The target is a DUF2384 domain-containing protein from the Alteromonas/Salinimonas group, and the binder is an antibody Fv with a heavy chain (HC) and a light chain (LC).

Target sequence: MQAVTELASSNAASKSLHVAVNILTKWKATTEQMATILGVSTASINRAKRKGTVSLSRDQLDRVSYILNMHAALRTVFDNPENVYGFVRKRNHNPFFNGATPFDLMVQGSMATLYEVFKRVDGLRGAQW

Starting antibody: VH: EVQLQQSGAELVKAGASVKLSCPASGLKEYIYFIHWVKQRPEQGLEWIGRIITQFGNTKFDPKFQGKATITADTSSNTAYLQLSSLTSEDTAVYYCARYDKYKLLYWGQGTTLTVSS VL: DIQMTQSSSSFSVSLGDRVTITCKATEDISNLLAWYQQKPGSAPRLLISGASTLQTGVPSRFSGSGSGKDYTLSITSLQTEDVATYYCQQSDSSPLTFGGGTKLEIK

Folding the sequences together gives this model.
């Protein structure tokens, strides 16, 4: 995602958040978990579900971008819904995850951890761990 | 050290099916990618498809849709290539290879399949 | 699908020559290109990945370069053991496609 400037459109931010919320819903996140992952309030999550207008900080847009790009990467690798939407919920015994699910790491709320999960998912098509 | 020890040569009649095996040893990771490559006599390399082990998910070159099936047995770390409705065009050497970081790093020795009439 | 074209199917070369093998993709592949060497009766061997990264154990006379759609494999000071067929392969998108191969033959 291009770095968000002071001139970033709130319409684009609102659409992106709505899409990220839809993805997280399919990953079986609760509203509270979505708020934690994206660094936003539960009110902002509920507004996004109704396609309402939101204003997002640069860091929040980065978190949204990681969710969108993770989903895109999963769709590139897997051709069935069970794996596209289930990958983050399955225990992963490869290095870094060490038996945790990607979702377990994401709900910790740390930007650094979310980015590291994103990197592994984004590199999946190349078998890059 | 990763090693791929492919099954031995096969002589099979046209119209039949065959299942080639690719046992792997030395793997450090539980989720890994095995690719299959075809090479007809005196011809180039053709990518058939791949499997992500543990998930069983596959992708194929469209030319092999309906011809090839790729499976894996995670308990034995073995990938399989099944070819159906064999014709003389299926006579080839078939390689399996471990895909790692955007490259086919470790290759099996190849299995020669000869399809007879 | 991305097609990979190696412009020459064979080269006649002399020992000690500098040899350049080219590979062209129909789309930008972002340097996700590998080079393989294959000798008769043997499996292919990885030489270069990421367009320019030399695989461990490959002699330094091999090098790779290029970007976008256009890539090259160079061999400086050709040796007898370099007589083989060379294939490029893109790994940017499925299906992962190979070039048609370039065979080196000694004059």
């Amino acid at each position: 995602m291009q770095a968000v400037t002071e001139l970033a459109s709130s319409n684009a931010a609102s659409k992106s958040l709505h899409v990220a919320v839809n993805i997280l819903t399919k990953w079986k996140a609760t509203t509270e978990q979505m708020a934690t992952i994206l660094g936003v309030s539960t009110a902002s999550i509920n507004r996004a579900k109704r396609k309402g207008t939101v204003s997002l900080s640069r860091d929040q847009l980065d978190r949204v971008s990681y969710i969108l790009n993770m989903h895109a990467a999963l769709r590139t690798v897997f051709d069935n819904p069970e794996n596209v939407y289930g990958f983050v919920r399955k225990r992963n015994h490869n290095p870094f995850f060490n038996g945790a699910t990607p979702f377990d790491l994401m709900v910790q709320g740390s930007m650094a951890t979310l980015y590291e999960v994103f990197k592994r998912v984004d590199g999946l098509r190349g078998a890059q761990w | 050290e990763v090693q791929l020890q492919q099954s031995g040569a096969e002589l099979v009649k046209a119209g039949a099916s065959v299942k080639l095996s690719c046992p792997a040893s030395g793997l450090k990771e539980y989720i890994y990618f095995i690719h299959w490559v075809k090479q007809r006599p005196e011809q180039g390399l053709e990518w058939i498809g791949r499997i992500i082990t543990q998930f069983g998910n596959t992708k194929f070159d469209p030319k092999f849709q309906g011809k090839a099936t790729i499976t894996a047995d995670t308990s034995s770390n073995t990938a399989y290539l099944q070819l159906s409705s064999l014709t003389s065009e299926d006579t080839a050497v078939y390689y399996c290879a471990r895909y790692d970081k955007y490259k086919l790093l470790y290759w099996g020795q190849g299995t020669t399949l000869t399809v007879s009439s | 699908d991305i097609q990979m074209t190696q412009s020459s199917s064979s080269f006649s070369v002399s020992l000690g020559d500098r040899v350049t093998i080219t590979c062209k993709a129909t789309e930008d592949i972002s340097n996700l290109l590998a080079w393989y060497q294959q000798k008769p009766g043997s499996a292919p061997r990885l030489l270069i990945s990421g367009a320019s990264t030399l695989q461990t154990g490959v002699p330094s006379r091999f090098s790779g370069s290029g970007s976008g759609k256009d890539y090259t494999l160079s061999i400086t000071s050709l040796q007898t053991e370099d007589v083989a067929t060379y294939y490029c392969q893109q790994s940017d998108s499925s299906p992962l496609t190979f070039g048609g191969g370039t065979k080196l033959e000694i004059k």

Every structure and every outcome described here is a computational prediction; nothing was measured in the lab. Residues are numbered sequentially along each chain, not by an antibody scheme.

The first design put three mutations into the starting antibody, the first parent sequence: HC E29Q/I31M in CDR-H1 and HC Y99A in CDR-H3. It ranked far worse than the parent, which was kept. In the parent, E29 packed against target N94 and P95, I31 packed against N94 and W129 and made a backbone H-bond to N94, and Y99 lay on G126 and A127. The model could not place the mutated antibody with confidence, so there are no new contacts to compare. Y99A removed an aromatic ring, but the three mutations cannot be separated.

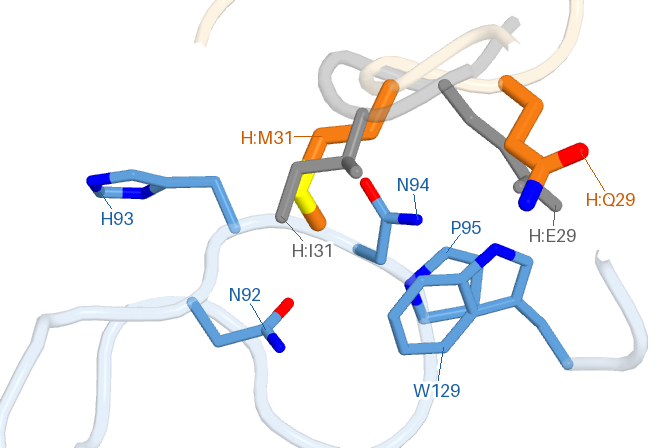
HC E29Q and I31M placed on the parent pose near target N94, P95 and W129, with old side chains in gray, new ones in orange and target residues in blue. Throughout, dashed lines are the polar contacts of just the one model drawn; only those that persist from model to model count as bonds in the text.

The next design combined HC F55W in CDR-H2 with LC S30Y in CDR-L1 and LC D92R in CDR-L3. By the model it was much less likely to bind, and the parent sequence stayed the same. W55 kept the contacts of F55, packing on target F78, F87 and K90, and LC position 30 had no steady contact before or after. The clear loss was at LC 92, where aspartate had formed a salt bridge and a backbone H-bond with target R125 and arginine formed neither. Like charges probably disfavor that pairing, though this design alone cannot show how much of the drop came from D92R.

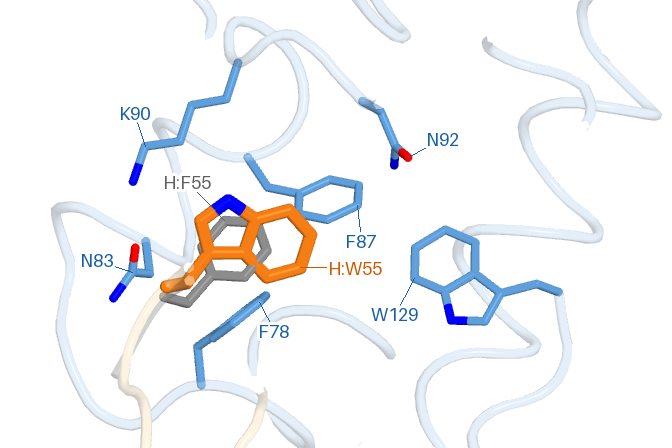
HC F55W beside target F78, F87 and K90.

HC I31S, in CDR-H1, was then tried alone. The predicted effect was negative, though not among the largest, and the mutation was dropped. S31 kept the backbone H-bond to target N94 but lost the packing on N94 and W129. Serine is small and polar, so it likely makes a poor substitute for isoleucine against a tryptophan. The LC D92 salt bridge to R125 also disappeared, while HC Q54 and K59 picked up contacts with R91 and D79 that did not make up the difference.

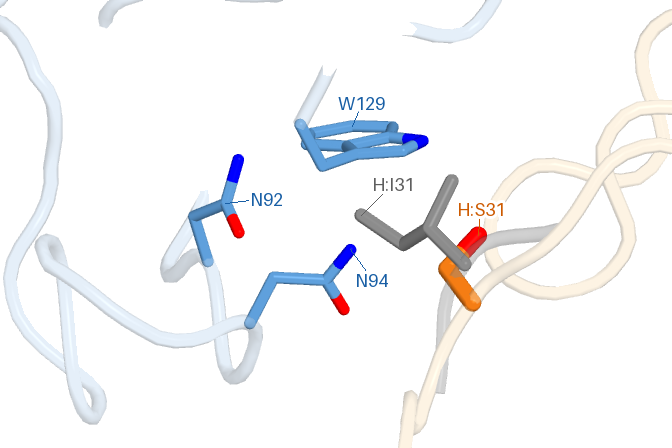
HC I31S near target N94 and W129.

HC Y30G, also in CDR-H1, replaced a large aromatic residue with one that has no side chain. This design ranked better, and G30 was carried into the parent sequence. The contacts do not explain why: Y30 had packed on target H93 and made a backbone H-bond to N94, whereas G30 only grazed both residues. Next to it, HC E29 moved off N94 and P95 and onto H93. Glycine may let the loop settle differently, but that is a guess.

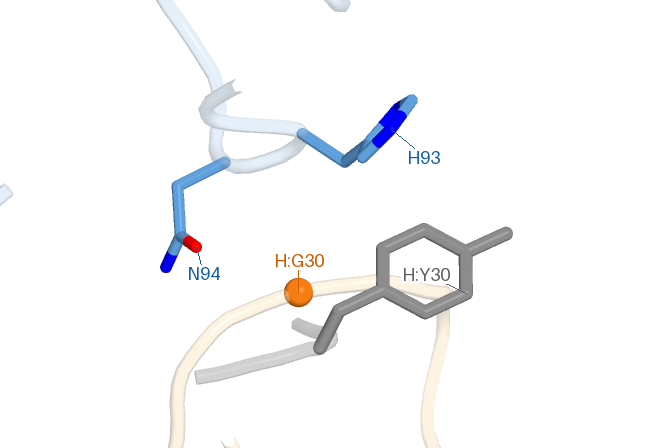
HC Y30G at target H93 and N94.

HC D100R changed a CDR-H3 residue that had only light contact with target G126 and A127. Predicted affinity was far lower, and D100 was retained. The arginine did find partners, packing on target W129 and H-bonding to its backbone, and HC R98 also H-bonded to the W129 backbone. Against that, HC Y102 lost its packing on Q128, and LC D92 lost both its salt bridge and its backbone H-bond to R125. Adding positive charge to a region that already contains target R125 may be part of the problem. New contacts did not mean a better design.

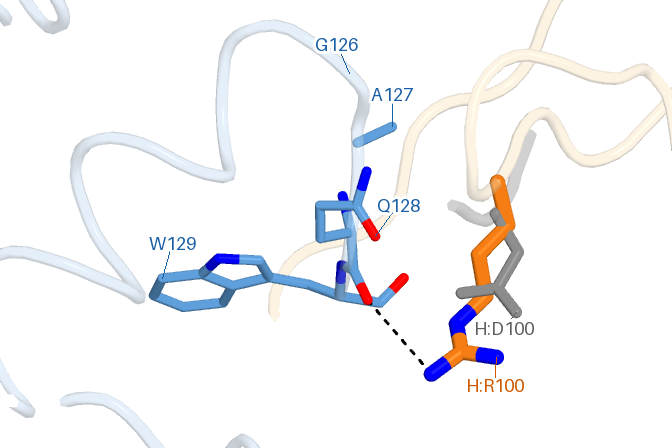
HC D100R near target G126, A127, Q128 and W129.

Three neighboring CDR-H1 mutations came next, HC E29Y/G30H/I31N. The design ranked far worse than the parent sequence, which was unchanged. Y29 packed on target N94 and P95 where E29 had packed on H93, and H30 touched N94 only lightly. N31 still packed on W129 but lost the backbone H-bond to N94 that I31 had made. Both LC D92 contacts with R125 vanished as well. The design does not show which of the three mutations did the damage.

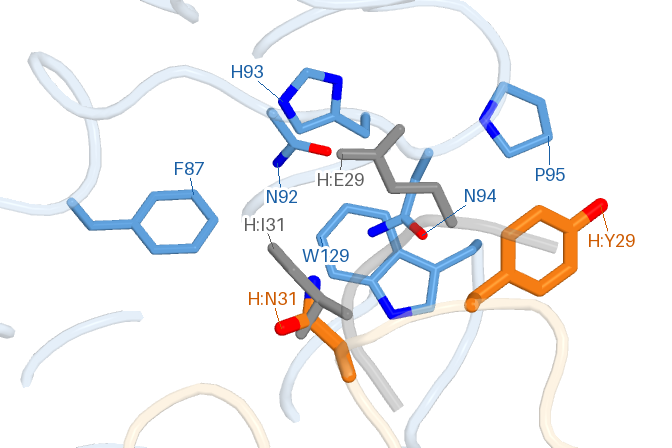
HC E29Y and I31N near target H93, N94, P95 and W129.

HC F33Y, a single mutation in CDR-H1, adds one hydroxyl group to the ring. Despite that small change, the design was much less likely to bind, by the model, and F33 stayed. The phenylalanine had packed on target L124 and A127; with tyrosine, the model no longer gave a trustworthy placement. A likely reason is that the added polar group is unwelcome against two nonpolar side chains.

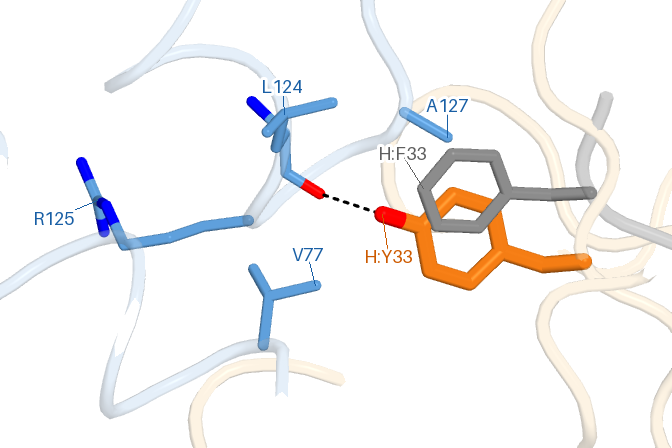
HC F33Y at target L124 and A127.

The following design joined HC F33L in CDR-H1, HC K59N in CDR-H2 and HC Y102W in CDR-H3. Its predicted effect was strongly negative, and the parent sequence was kept. Three working contacts were disturbed together: F33 on target L124 and A127, the K59 side-chain H-bond to the backbone of T76, and Y102, which packed on R125, G126 and Q128 and paired backbone to backbone with G126. No confident placement came back, so the blame cannot be divided.

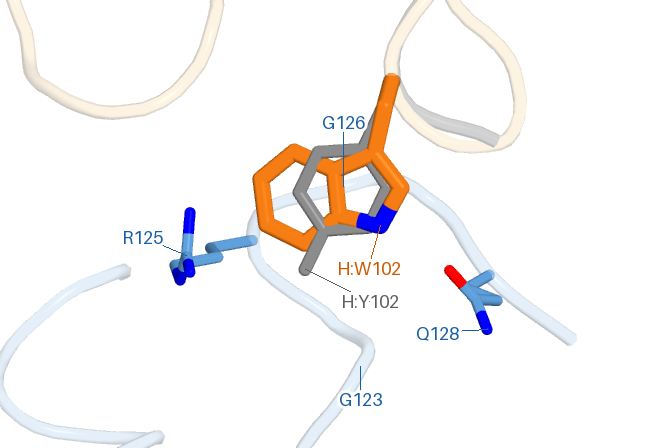
HC Y102W placed on the parent pose near target R125, G126 and Q128.

HC K59T tested that CDR-H2 position alone. It ranked far worse, and K59 remained. The lysine had reached the backbone of target T76 with a side-chain H-bond, and the model found no reliable pose without it. Threonine is shorter and uncharged, so it probably cannot replace that contact.

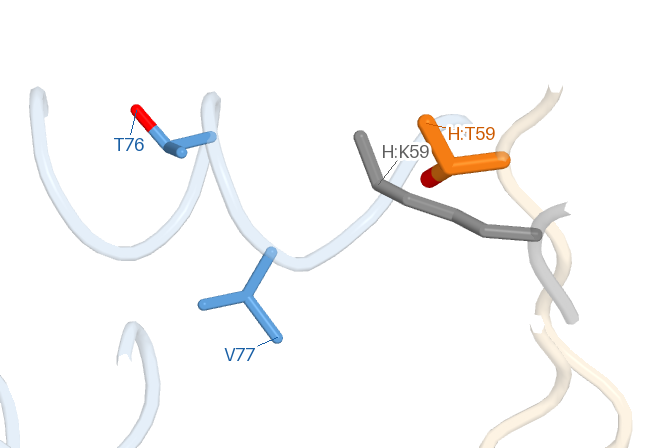
HC K59T near target T76 and V77.

LC D92R, seen earlier in a combination, was now made alone in CDR-L3. Predicted affinity was lower, but the drop was more modest than for the preceding design, and D92 was kept. The salt bridge and the backbone H-bond to target R125 were both lost, which fits a positive side chain facing another positive one. HC N57 also lost its H-bond to N80. The rest of the interface was still modelled in place, so this contact appears helpful rather than indispensable.

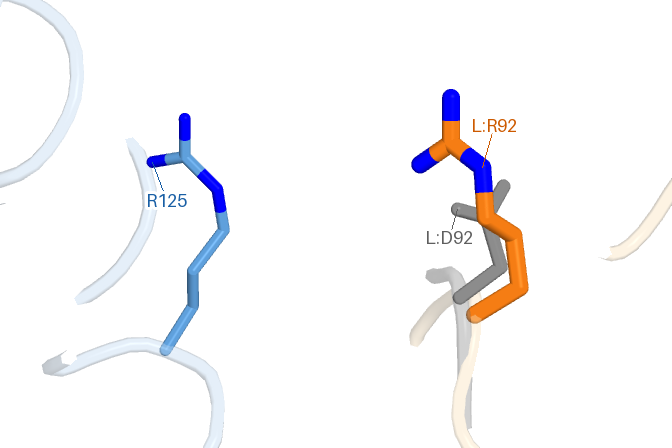
LC D92R facing target R125.

HC N57R changed a CDR-H2 residue that packed on target F78 and H-bonded to D79 and N80. The design ranked far worse and was set aside, with no dependable pose to examine. Arginine is much larger than asparagine and carries a positive charge; its bulk may not fit where the smaller residue sat.

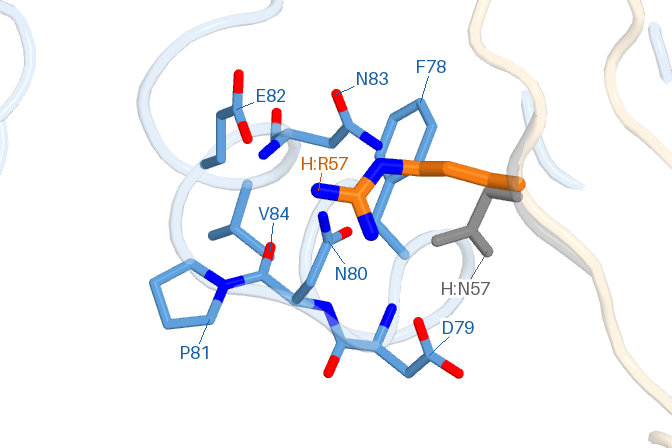
HC N57R placed on the parent pose near target F78, D79 and N80.

HC F33W in CDR-H1 was combined with HC D100E/Y102E in CDR-H3. By the model, this design was far less likely to bind, and the parent sequence stood. The mutations altered the F33 packing on target L124 and A127, the light D100 contact with G126 and A127, and the Y102 contacts with R125, G126 and Q128. Y102E also swapped an aromatic ring for a charged group. The binding pose was lost, and nothing here isolates one mutation as the cause.

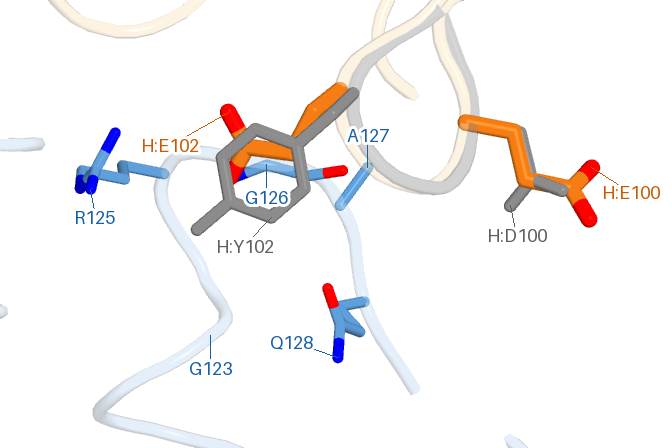
HC D100E and Y102E placed on the parent pose near target R125, G126, A127 and Q128.

The next design carried HC E29S in CDR-H1, HC F55D in CDR-H2 and LC D92Q in CDR-L3. The predicted effect was again strongly negative, and none of the three was kept. E29 had packed on target H93, F55 on F78, N83, F87 and K90, and D92 had been bound to R125. F55D puts a charge where a nonpolar ring met two target phenylalanines, a plausible source of trouble, but the design does not separate it from the other two.

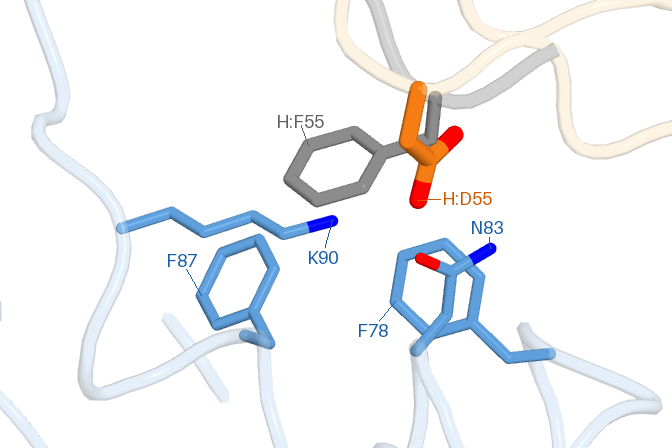
HC F55D placed on the parent pose near target F78, N83, F87 and K90.

HC G30S/F33L in CDR-H1 and HC K59R in CDR-H2 were then tried together. This design ranked far worse than the parent sequence, which did not change. G30 had little contact to lose, while F33 and K59 held target L124, A127 and the T76 backbone. K59R kept the positive charge, yet no confident pose resulted. Since F33L was present too, the design does not settle whether arginine could work at 59.

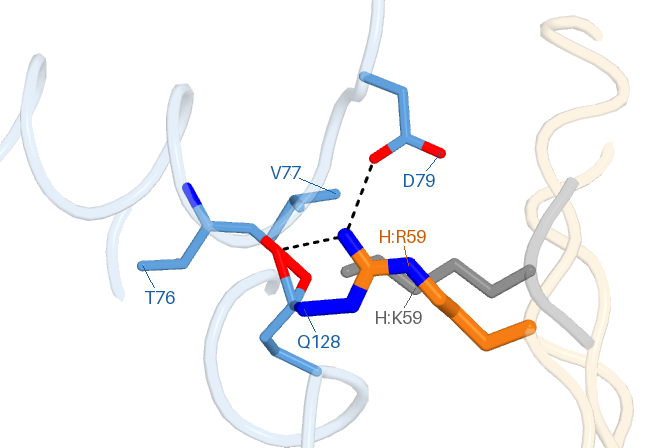
HC K59R near target T76, V77 and D79.

HC K59L, a single CDR-H2 mutation, swapped the charged chain for a nonpolar one. Predicted affinity was far lower, and K59 was retained once more. Leucine's side chain cannot form an H-bond, so the link to the backbone of target T76 could not be kept, and the model again had no confident placement. As with threonine, losing the lysine's polar, charged end is the likeliest reason.

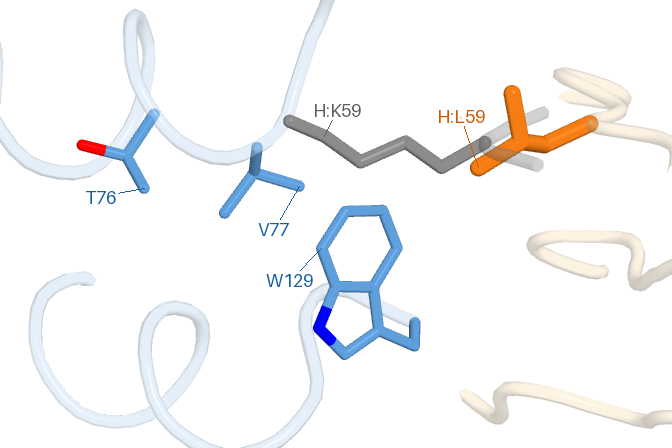
HC K59L near target T76 and V77.

HC I52V/N57D, both in CDR-H2, were paired with LC S94D in CDR-L3. This design ranked better, and all three mutations entered the parent sequence. V52 still packed on target F78, as I52 had, and LC 94 had no steady contact before or after. Position 57 changed most: D57 kept its packing on F78, added packing on D79, H-bonded to the backbone of D79 and N80, and gained an H-bond to N83. HC F33 also reached V77. A small, negative, H-bonding side chain seems to suit this spot, but the gain belongs to the three mutations together.

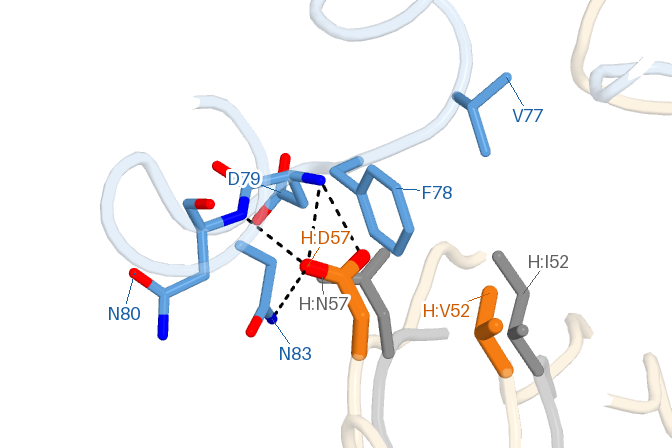
HC I52V and N57D near target V77, F78, D79, N80 and N83.

That last design is the overall best. It carries HC Y30G/I52V/N57D and LC S94D, and it ranked far better than the starting antibody, with a confidently predicted interface.

Final antibody: VH: EVQLQQSGAELVKAGASVKLSCPASGLKEGIYFIHWVKQRPEQGLEWIGRIVTQFGDTKFDPKFQGKATITADTSSNTAYLQLSSLTSEDTAVYYCARYDKYKLLYWGQGTTLTVSS VL: DIQMTQSSSSFSVSLGDRVTITCKATEDISNLLAWYQQKPGSAPRLLISGASTLQTGVPSRFSGSGSGKDYTLSITSLQTEDVATYYCQQSDSDPLTFGGGTKLEIK

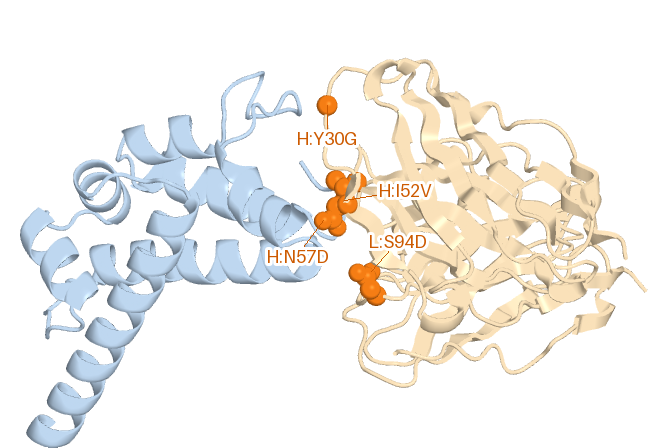
The whole final complex, with the target in pale blue, the binder in pale orange and the side chains that differ from the start as orange spheres.

For this target, the predictions favor a nonpolar aromatic residue at HC 33, against V77, L124 and A127. Tyrosine alone was strongly disfavored there, and leucine and tryptophan appeared only in failed combinations. They also favor lysine at HC 59, bonded to the T76 backbone: threonine and leucine each failed alone, while asparagine and arginine were never tested by themselves. At HC 57, beside F78, D79, N80 and N83, a small H-bonding residue is preferred; arginine was strongly disfavored, and aspartate came with a gain shared by two other mutations.

An acid at LC 92 suits R125, and reversing its charge carried a moderate predicted cost. Isoleucine at HC 31 is better than serine next to W129. Glycine at HC 30 beat tyrosine, for reasons the contacts do not show. Arginine at HC 100 is best avoided, even though it makes new contacts. Phenylalanine at HC 55 and tyrosine at HC 99 and 102 look worth keeping for their aromatic packing, but changes there were tested only in combinations, so that advice is tentative.